The target is a coiled coil domain-containing protein from Photobacterium.

Target sequence: MREYEMDRKAFVEKLSAQMKEINAEIDKLEAKAQHSSAELKEKYRDEIQQLKTRKAEADKKLEEVKHASEAAWGELRQGAEEAFDSMKKAFRAARDKYK

Starting antibody Fv, numbered sequentially along each chain: VH: QVQLVQSGAEVKKPGASVKVSCKAFGYTFTNYEIHWVRQAPGQGLEWVGWIDPEDGDTNYAQKFQGRVTMTRDTSISTAYMELSRLRSDDTAVYYCARLLQFSDGLAIWGQGTMVTVSS VL: DIQMTQSPSSVSASVGDRVTIACRASESIVFGVNWYQQRPGKAPQLLIYAASFLQSGVPSRFSGSGSGTDFTLTINSLQPEDFATYYCQQDDDDPWTFGGGTKLEIK

Here is the predicted structure of the unmutated complex.
Amino acid sequence: MREYEMDRKAFVEKLSAQMKEINAEIDKLEAKAQHSSAELKEKYRDEIQQLKTRKAEADKKLEEVKHASEAAWGELRQGAEEAFDSMKKAFRAARDKYK
Amino acid sequence: QVQLVQSGAEVKKPGASVKVSCKAFGYTFTNYEIHWVRQAPGQGLEWVGWIDPEDGDTNYAQKFQGRVTMTRDTSISTAYMELSRLRSDDTAVYYCARLLQFSDGLAIWGQGTMVTVSS
Amino acid sequence: DIQMTQSPSSVSASVGDRVTIACRASESIVFGVNWYQQRPGKAPQLLIYAASFLQSGVPSRFSGSGSGTDFTLTINSLQPEDFATYYCQQDDDDPWTFGGGTKLEIK
């Protein structure tokens, strides 16, 4: 039984929903940074920029999966999962700086 | 089929150590984190930590830091959790579990290992 | 740490009822919560991941919803086999934390 795998449609829907939430969270982080000291703004800028970079790569991988054939998407799946994991880690780092 | 099979029940004295094994079947062991979760009798679930089988990296809940060690042997697809300086409130069923995929819920669970700590 | 508060701690219901279990996080959850079912004497089983996504093989009478700090698990048309304890869990931040559980008793 392959219960740990999901089909392409479900995979794309999950990652798209997570991308939408990350976009909203970036907006919140940028708003909070506007009200911080100059030193904290610099640290937040660096972390937010790292997050945006990881998000762009994750978005690119998601688009590749969306446009892949059913035969080809399995080869792209792991790269997309890794890119999203990297983005989530960058988000946690940015969020922790602001806490 | 994908499954995790754990070692048998253990009875220990306070102050001793226990090492629980978790053998993986039906998937590439090094591709997924193994998480450990425990449950005291009649109580809820408590996360202990995880190990990445690929490089051996670990992350432990602060409560267990300094008492728990997670390791693995990739040649036999087996993860281990060792808990030292046992006390009576460590009595619990210890589960190993694997992610559904990267950063998702725990989809594959071992059958659990009862560890009883009594004097 | 993100604390997960589950309510109610127990519920009794009849076959065919609709049951809703609430889970509240002490901080906003971005990646959603997971829901598990644990039958007596068994390991937990994943029902819902990322707040609303149904794990393969889980009956469609189970659904999850919510965002931010407030999440729910809903069981439509309760069945006798749904007698179990249900846990929510966040994986947004380490340490991963579970709700205290909701014991569902079937009349």

Every structure, gain and loss described here is a computational estimate rather than a measurement.

## Mutant 1

Heavy-chain Leu100 goes to Lys, with light-chain Val30 to Thr and Phe31 to Gln. Leu100 has no stable target contact. Val30 rests on target Glu21, Glu25 and Phe91, and Phe31 on target Gln18, Ile22, Lys88 and Phe91.

The result is a large predicted loss, so the starting design remains the incumbent. No reliable binding pose emerges. Making two hydrophobic contact residues polar is a plausible cause, though the new lysine could also contribute.

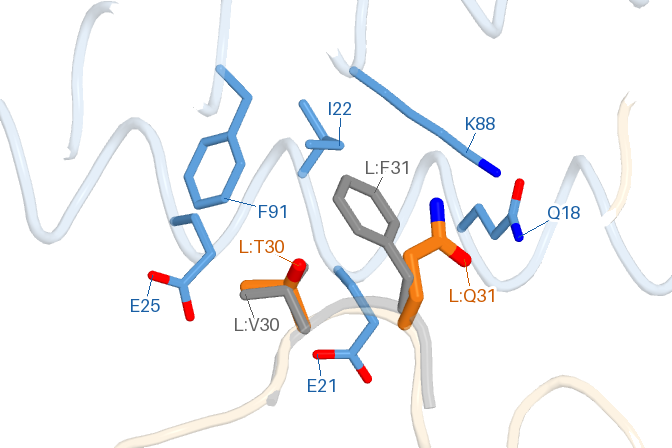
Light-chain Phe31 to Gln and Val30 to Thr, overlaid on the earlier pose, with old side chains gray, new ones orange, and target residues including Ile22 and Phe91 blue. In every panel, a dashed line is a polar contact in that particular model; only those that persist from model to model count as bonds in the text.

## Mutant 2

The light chain takes Val30 to Pro and Asp92 to Ser. Val30 sits against target Glu21, Glu25 and Phe91, while Asp92 has a backbone hydrogen bond to target Arg92 and a salt bridge to Arg95.

This pair is predicted to boost binding greatly, and both changes carry forward. Pro30 keeps valine's partners, whereas Ser92 only grazes target Phe91, Arg92 and Arg95. Among other shifts, heavy-chain Glu33 gains a salt bridge to target Lys89. Proline restricts the backbone and may hold its loop in a useful shape, but neither change is tested alone.

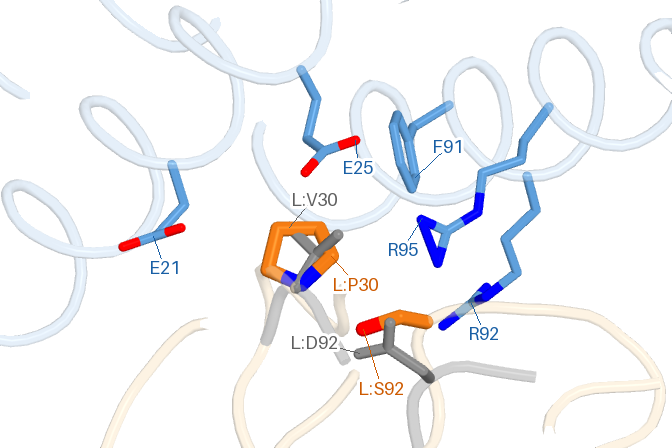
Light-chain Val30 to Pro and Asp92 to Ser beside target Glu21, Glu25, Phe91, Arg92 and Arg95.

## Mutant 3

Light-chain Pro30, lying on target Glu21, Glu25 and Phe91, goes to Arg. Light-chain Asp94, which brushes target Arg92, goes to Glu.

The mutant ranks far lower than the incumbent and cannot be placed confidently. Although arginine looks complementary to the glutamates, this spot may need a compact side chain more than a positive charge.

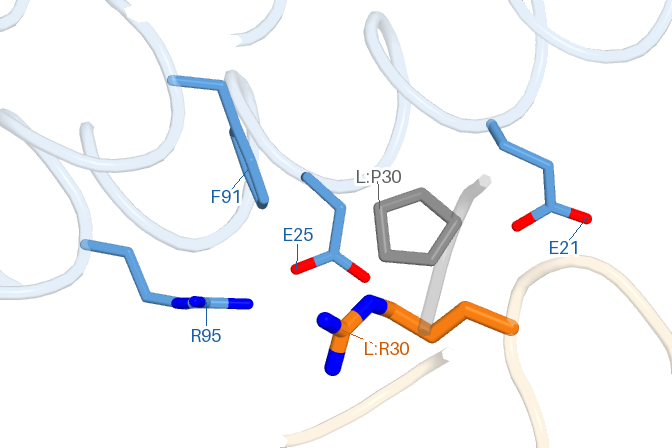
Light-chain Pro30 to Arg near target Glu21, Glu25, Phe91 and Arg95.

## Mutant 4

Heavy-chain Ser103 to Asp comes with light-chain Pro30 to Ala and Asp94 to Lys. Ser103 contacts and hydrogen-bonds to target Lys88, Pro30 covers target Glu21, Glu25 and Phe91, and Asp94 just reaches target Arg92.

Predicted binding falls sharply, leaving no dependable pose to inspect. Alanine may loosen the loop, and lysine may be repelled by target Arg92, but the effects cannot be separated.

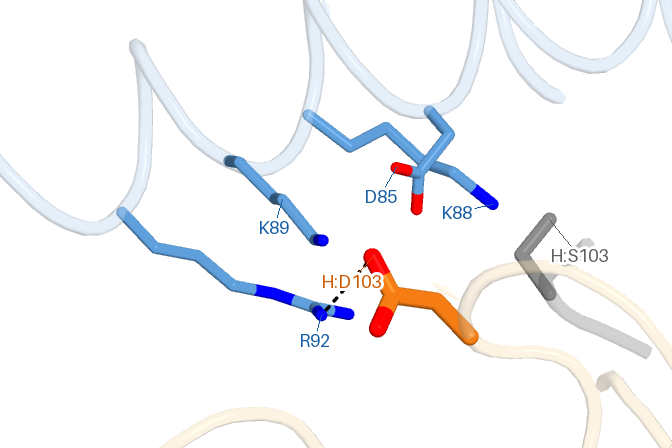
Heavy-chain Ser103 to Asp among target Asp85, Lys88, Lys89 and Arg92.

## Mutant 5

The changes are light-chain Ser52 to Lys and Asp93 to Ser. Ser52 has no consistent partner, and Asp93 only skims target Arg92 and Arg95.

A predicted gain makes this the new incumbent. Lys52 forms a salt bridge with target Glu13 and Ser93 hydrogen-bonds to target Arg95, although light-chain Glu27 loses its bridge to that arginine. The new polar contacts probably outweigh the lost one.

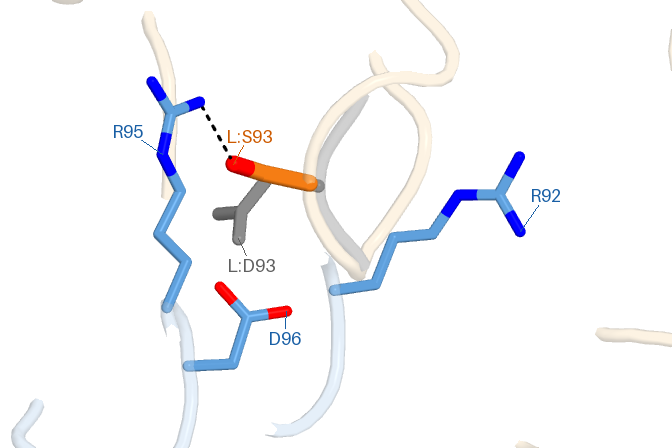
Light-chain Asp93 to Ser with target Arg92, Arg95 and Asp96.

## Mutant 6

Heavy-chain Tyr32 to His and Gln101 to Asn accompany light-chain Phe53 to Trp. Tyr32 makes no lasting contact, Gln101 lies against target Tyr4 and Glu81, and Phe53 against target Met6 and Lys14.

This one ranks higher, and all three changes join the incumbent. His32 stays out of steady contact and Asn101 keeps the same partners, while Trp53 spreads across target Met6, Ala10, Glu13 and Lys14. The larger ring's broader coverage is the most visible explanation, though the heavy-chain changes may share the credit.

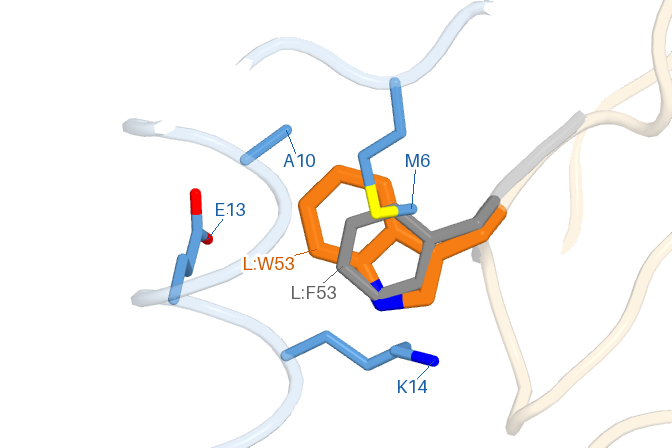
Light-chain Phe53 to Trp against target Met6, Ala10, Glu13 and Lys14.

## Mutant 7

Light-chain Glu27, salt-bridged to target Lys99, goes to Ala. Light-chain Phe31, nestled among target Ile22, Lys88 and Phe91, goes to Tyr.

Together they are predicted to diminish binding severely, and the pose becomes uncertain. The missing salt bridge could matter, as could an added hydroxyl at a site apparently fitted to phenylalanine.

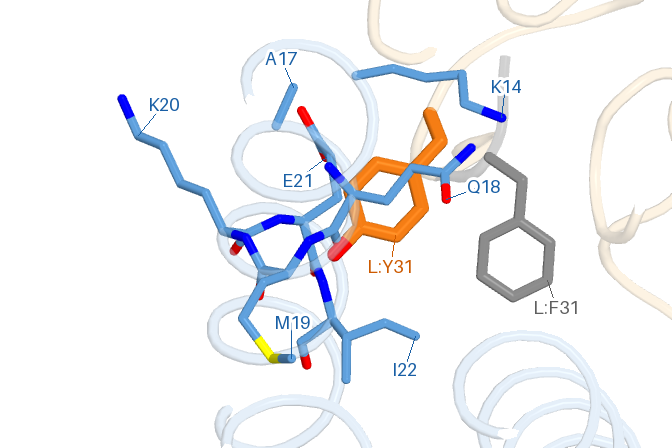
Light-chain Phe31 to Tyr, overlaid on the earlier pose near target Gln18, Glu21 and Ile22.

## Mutant 8

Three positions revert: heavy-chain Asn101 to Gln, and light-chain Pro30 to Val and Trp53 to Phe. Asn101 touches target Tyr4 and Glu81; Pro30, target Glu21, Glu25 and Phe91; and Trp53, target Met6, Ala10, Glu13 and Lys14.

The combination ranks far lower. Gln101 lacks the contact with target Tyr4, Phe53 gives up target Ala10 and Glu13, and Val30 keeps proline's partners. That supports the three incumbent residues as a set, without showing which matters most.

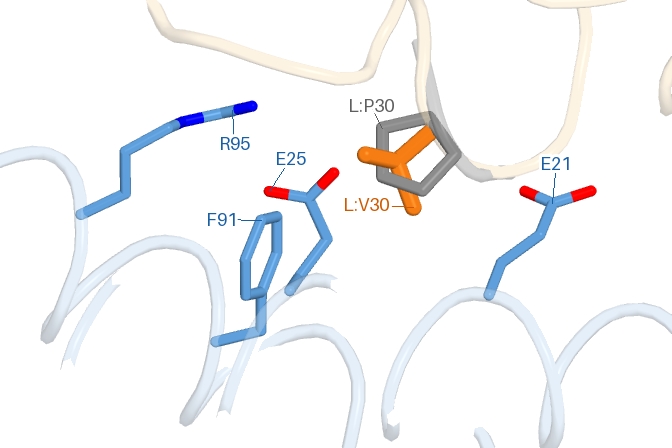
Light-chain Pro30 to Val beside target Glu21, Glu25, Phe91 and Arg95.

## Mutant 9

Light-chain Phe31 to Arg is paired with light-chain Ser93 to Asp. The ring contacts target Ile22, Lys88 and Phe91, while in this incumbent Ser93 only brushes target Arg92 and Arg95.

A large predicted loss follows, with no trustworthy pose. A flexible cation is probably a poor substitute for a phenyl ring on this largely hydrophobic patch, especially beside a lysine.

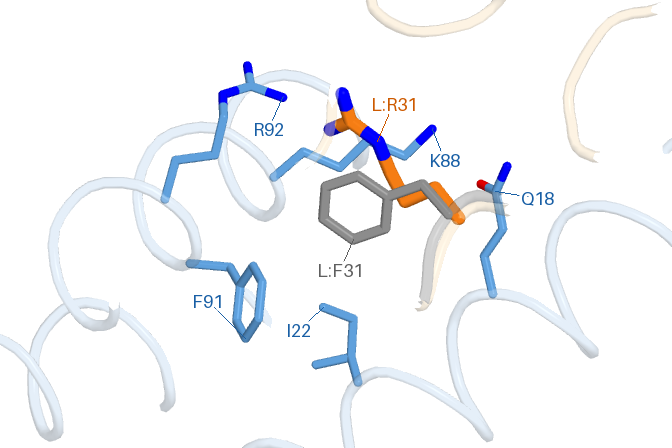
Light-chain Phe31 to Arg, superimposed on the earlier pose with target Ile22, Lys88 and Phe91.

## Mutant 10

Heavy-chain Leu100 goes to Glu and light-chain Ser93 to Ala. Both make only glancing contacts, Leu100 with target Glu3 and Tyr4, and Ser93 with target Arg92 and Arg95.

Modelled binding drops steeply. Glu100 has no stable target contact, Ala93 still grazes the arginines, and heavy-chain Phe102 loses target Gln78 and Glu82. Leucine may support the heavy-chain CDR3 loop in a way charged residues cannot, which would also fit mutant 1.

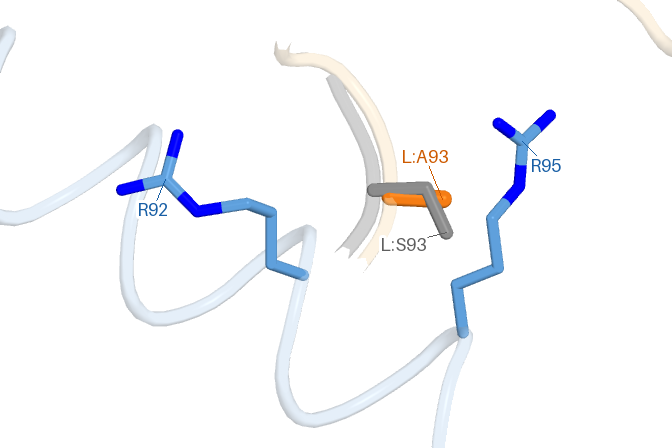
Light-chain Ser93 to Ala near target Arg92 and Arg95.

## Mutant 11

Heavy-chain Arg98, which has no steady target partner, goes to Lys. Light-chain Ala50, resting against target Lys14, goes to Glu.

The predicted loss is large. Glu50 hydrogen-bonds to target Gln18 and bridges to Lys88, but heavy-chain Asn101 and Ser103 lose their packing against target Glu81 and Asp85, respectively. Accommodating the glutamate may cost more than its contacts return, or Arg98 may have a structural role.

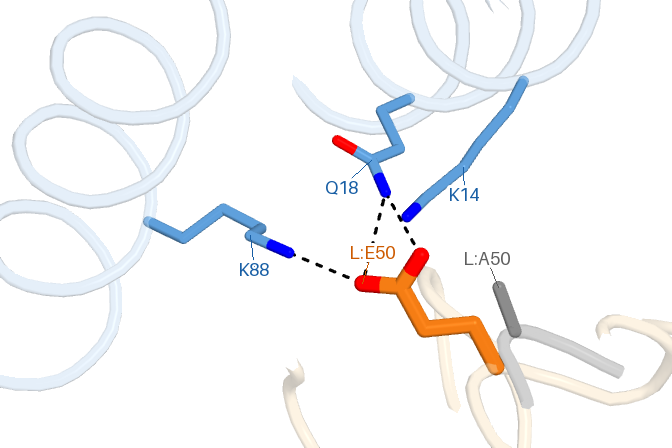
Light-chain Ala50 to Glu among target Lys14, Gln18 and Lys88.

## Mutant 12

The light chain takes Phe31 to Ile and Ser93 to Gln. Phe31 sits on target Ile22, Lys88 and Phe91, with Ser93 at the fringe of target Arg92 and Arg95.

This mutant ranks much lower and yields no convincing pose. Isoleucine is hydrophobic but branched, which suggests that shape matters too, although Gln93 could be involved.

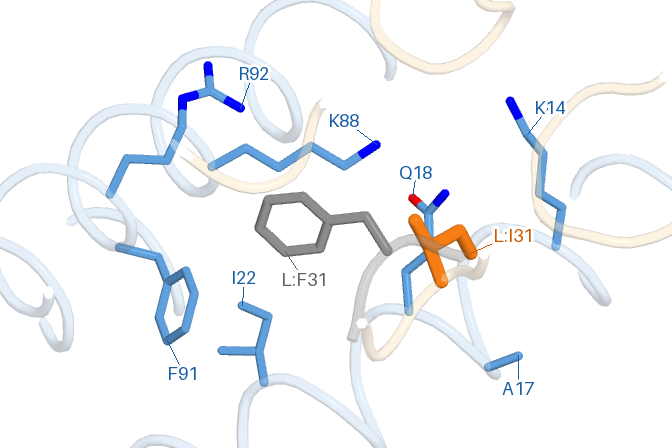
Light-chain Phe31 to Ile, overlaid on the earlier pose beside target Ile22, Lys88 and Phe91.

## Mutant 13

Light-chain Phe31 and Asp94 each go to Tyr. Phe31 contacts target Ile22, Lys88 and Phe91, and Asp94 now leans on target Arg92.

The pair is predicted to diminish binding greatly. The antibody adopts a different pose, with Tyr31 against target Tyr44, Tyr98 and Lys99, and Tyr94 hydrogen-bonding to target Arg95 and Asp96. The move suggests that the original site accommodates this pair poorly.

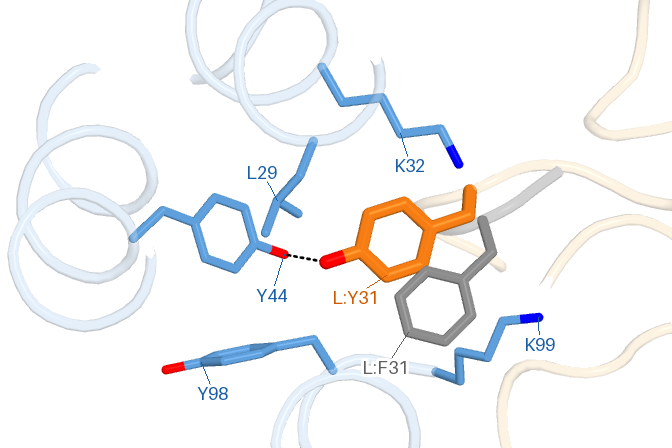
Light-chain Phe31 to Tyr near target Tyr44, Tyr98 and Lys99, with the earlier binder overlaid on the mutant's pose.

## Mutant 14

Light-chain Phe31 to Met comes with light-chain Lys52 to Arg. Phe31 lies among target Ile22, Lys88 and Phe91, and Lys52 pairs with target Glu13.

The outcome is a heavy predicted loss. Arg52 keeps the salt bridge, but Met31 retains only target Lys88. Lost hydrophobic packing is a likely cause, though the arginine may carry its own cost.

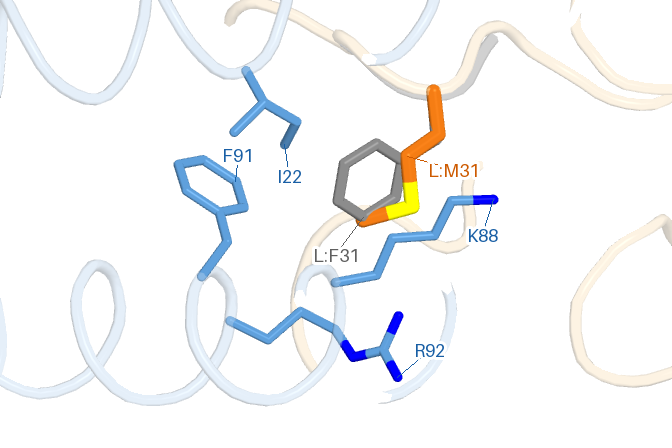
Light-chain Phe31 to Met with target Ile22, Lys88, Phe91 and Arg92.

## Mutant 15

Heavy-chain Asp104 goes to Glu and light-chain Lys52 to Arg. The old residues form salt bridges with target Lys14 and Glu13, respectively.

The mutant ranks far below the incumbent. Both bridges survive, while heavy-chain Ser103 loses packing against target Lys88 and light-chain Asp94 against target Arg92. Longer side chains may nudge the interface, but the contacts do not explain so large a drop.

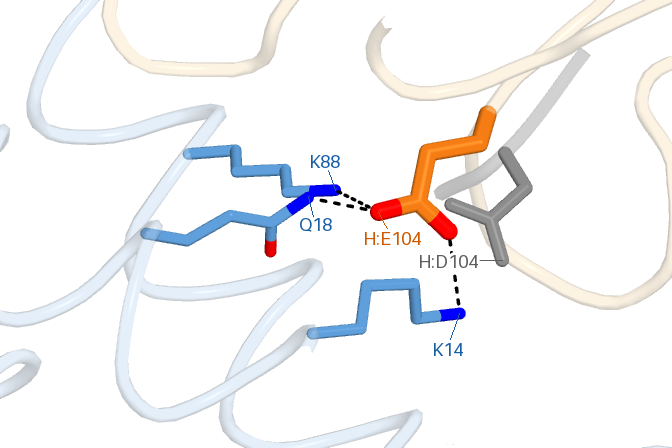
Heavy-chain Asp104 to Glu near target Lys14, Gln18 and Lys88.

## Mutant 16

Heavy-chain Phe102 to Tyr joins light-chain Phe31 to Trp and Ser92 to Gln. Phe102 lies along target Gln78, Glu81, Glu82 and Asp85. Phe31 touches target Ile22, Lys88 and Phe91, and Ser92 skims target Phe91, Arg92 and Arg95.

Predicted binding is much diminished. Both rings keep their partners and add hydrogen bonds, Tyr102 to target Gln78 and Glu82, and Trp31 to the backbone of target Gln18. Gln92 remains peripheral. However, heavy-chain Ser103 loses target Asp85 and light-chain Ser28 loses its hydrogen bond to target Glu25, so the extra bulk may displace neighbors.

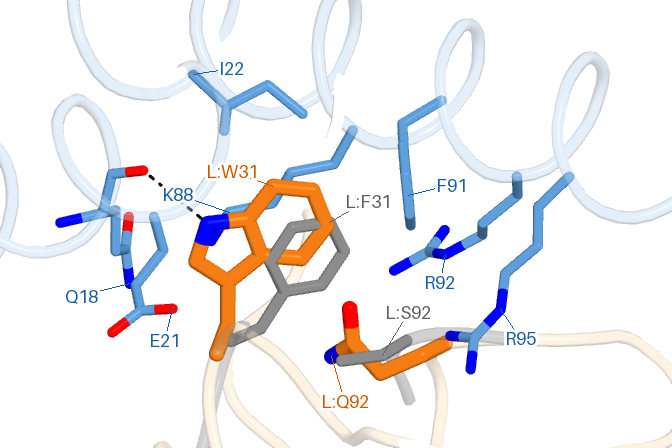
Light-chain Phe31 to Trp and Ser92 to Gln among target Gln18, Ile22, Lys88, Phe91 and Arg95.

## Mutant 17

Heavy-chain Phe102, spanning target Gln78, Glu81, Glu82 and Asp85, goes to Met. Light-chain Ser92, in faint contact with target Phe91, Arg92 and Arg95, goes to Glu.

This gives a large predicted loss. Glu92 bridges to both arginines, but Met102 keeps only target Glu82 and Asp85, and heavy-chain Ser103 loses packing too. The added salt bridges apparently cannot compensate for a less well seated heavy-chain loop.

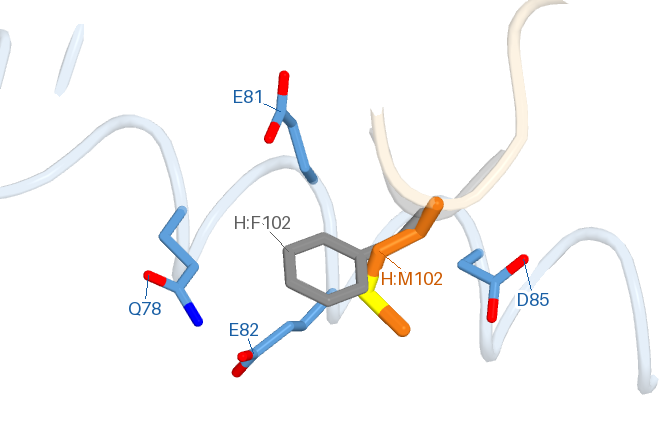
Heavy-chain Phe102 to Met along target Gln78, Glu81, Glu82 and Asp85.

## Mutant 18

The changes are light-chain Tyr49 to Phe, in the framework, and light-chain Asp94 to Ser. Tyr49 contacts target Met6, and Asp94 contacts target Arg92.

The mutant ranks lower and the incumbent stays. Phe49 touches target Met6 and Lys14, while Ser94 leaves target Arg92 and merely brushes Asp96. Losing an acid beside that arginine may be responsible, though the missing tyrosine hydroxyl could also count.

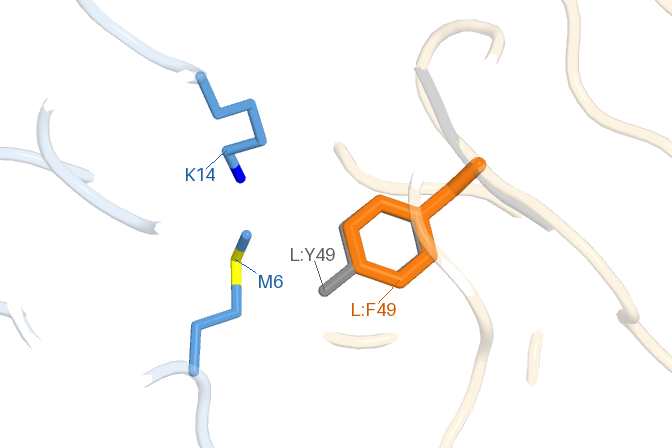
Light-chain Tyr49 to Phe beside target Met6 and Lys14.

## What the predictions favor

The best design is mutant 6, which ranks far higher than the start. It carries heavy-chain His32 and Asn101, and light-chain Pro30, Lys52, Trp53, Ser92 and Ser93.

Final sequence: VH: QVQLVQSGAEVKKPGASVKVSCKAFGYTFTNHEIHWVRQAPGQGLEWVGWIDPEDGDTNYAQKFQGRVTMTRDTSISTAYMELSRLRSDDTAVYYCARLLNFSDGLAIWGQGTMVTVSS VL: DIQMTQSPSSVSASVGDRVTIACRASESIPFGVNWYQQRPGKAPQLLIYAAKWLQSGVPSRFSGSGSGTDFTLTINSLQPEDFATYYCQQDSSDPWTFGGGTKLEIK

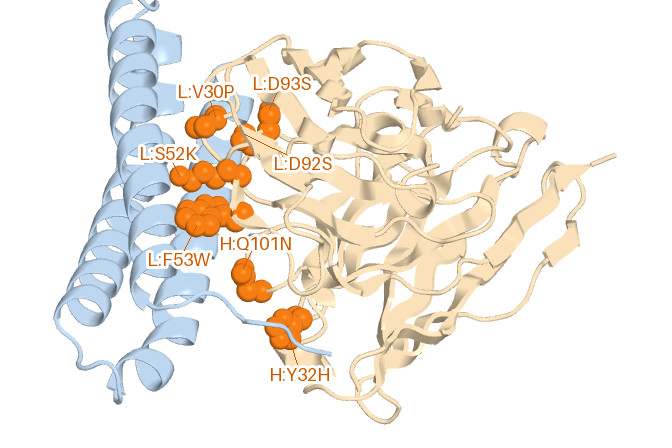
The final complex, with the target pale blue, the binder pale orange and side chains that differ from the start as orange spheres.

In the light chain, the predictions favor a compact, rigid Pro30 against target Glu21, Glu25 and Phe91, next to a plain phenyl ring at 31 on target Ile22, Lys88 and Phe91. They also favor a broad aromatic at 53 over target Met6 through Lys14, a lysine at 52 facing target Glu13, and small serines at 92 and 93 with Asp94 near the target's arginines.

In the heavy chain, the preferred CDR3 has hydrophobic Leu100, Asn101 against target Tyr4 and Glu81, and Phe102 along the target helix from Gln78 to Asp85. Ser103 hydrogen-bonds to target Lys88, and the short acid Asp104 pairs with target Lys14.

The predictions argue against replacing light-chain Phe31, since every mutant that does so ranks far lower. They also discourage charges at light-chain 30 or heavy-chain 100, and gaining polar contacts at the expense of existing packing. Because every mutant combines changes, each single-position preference remains an inference.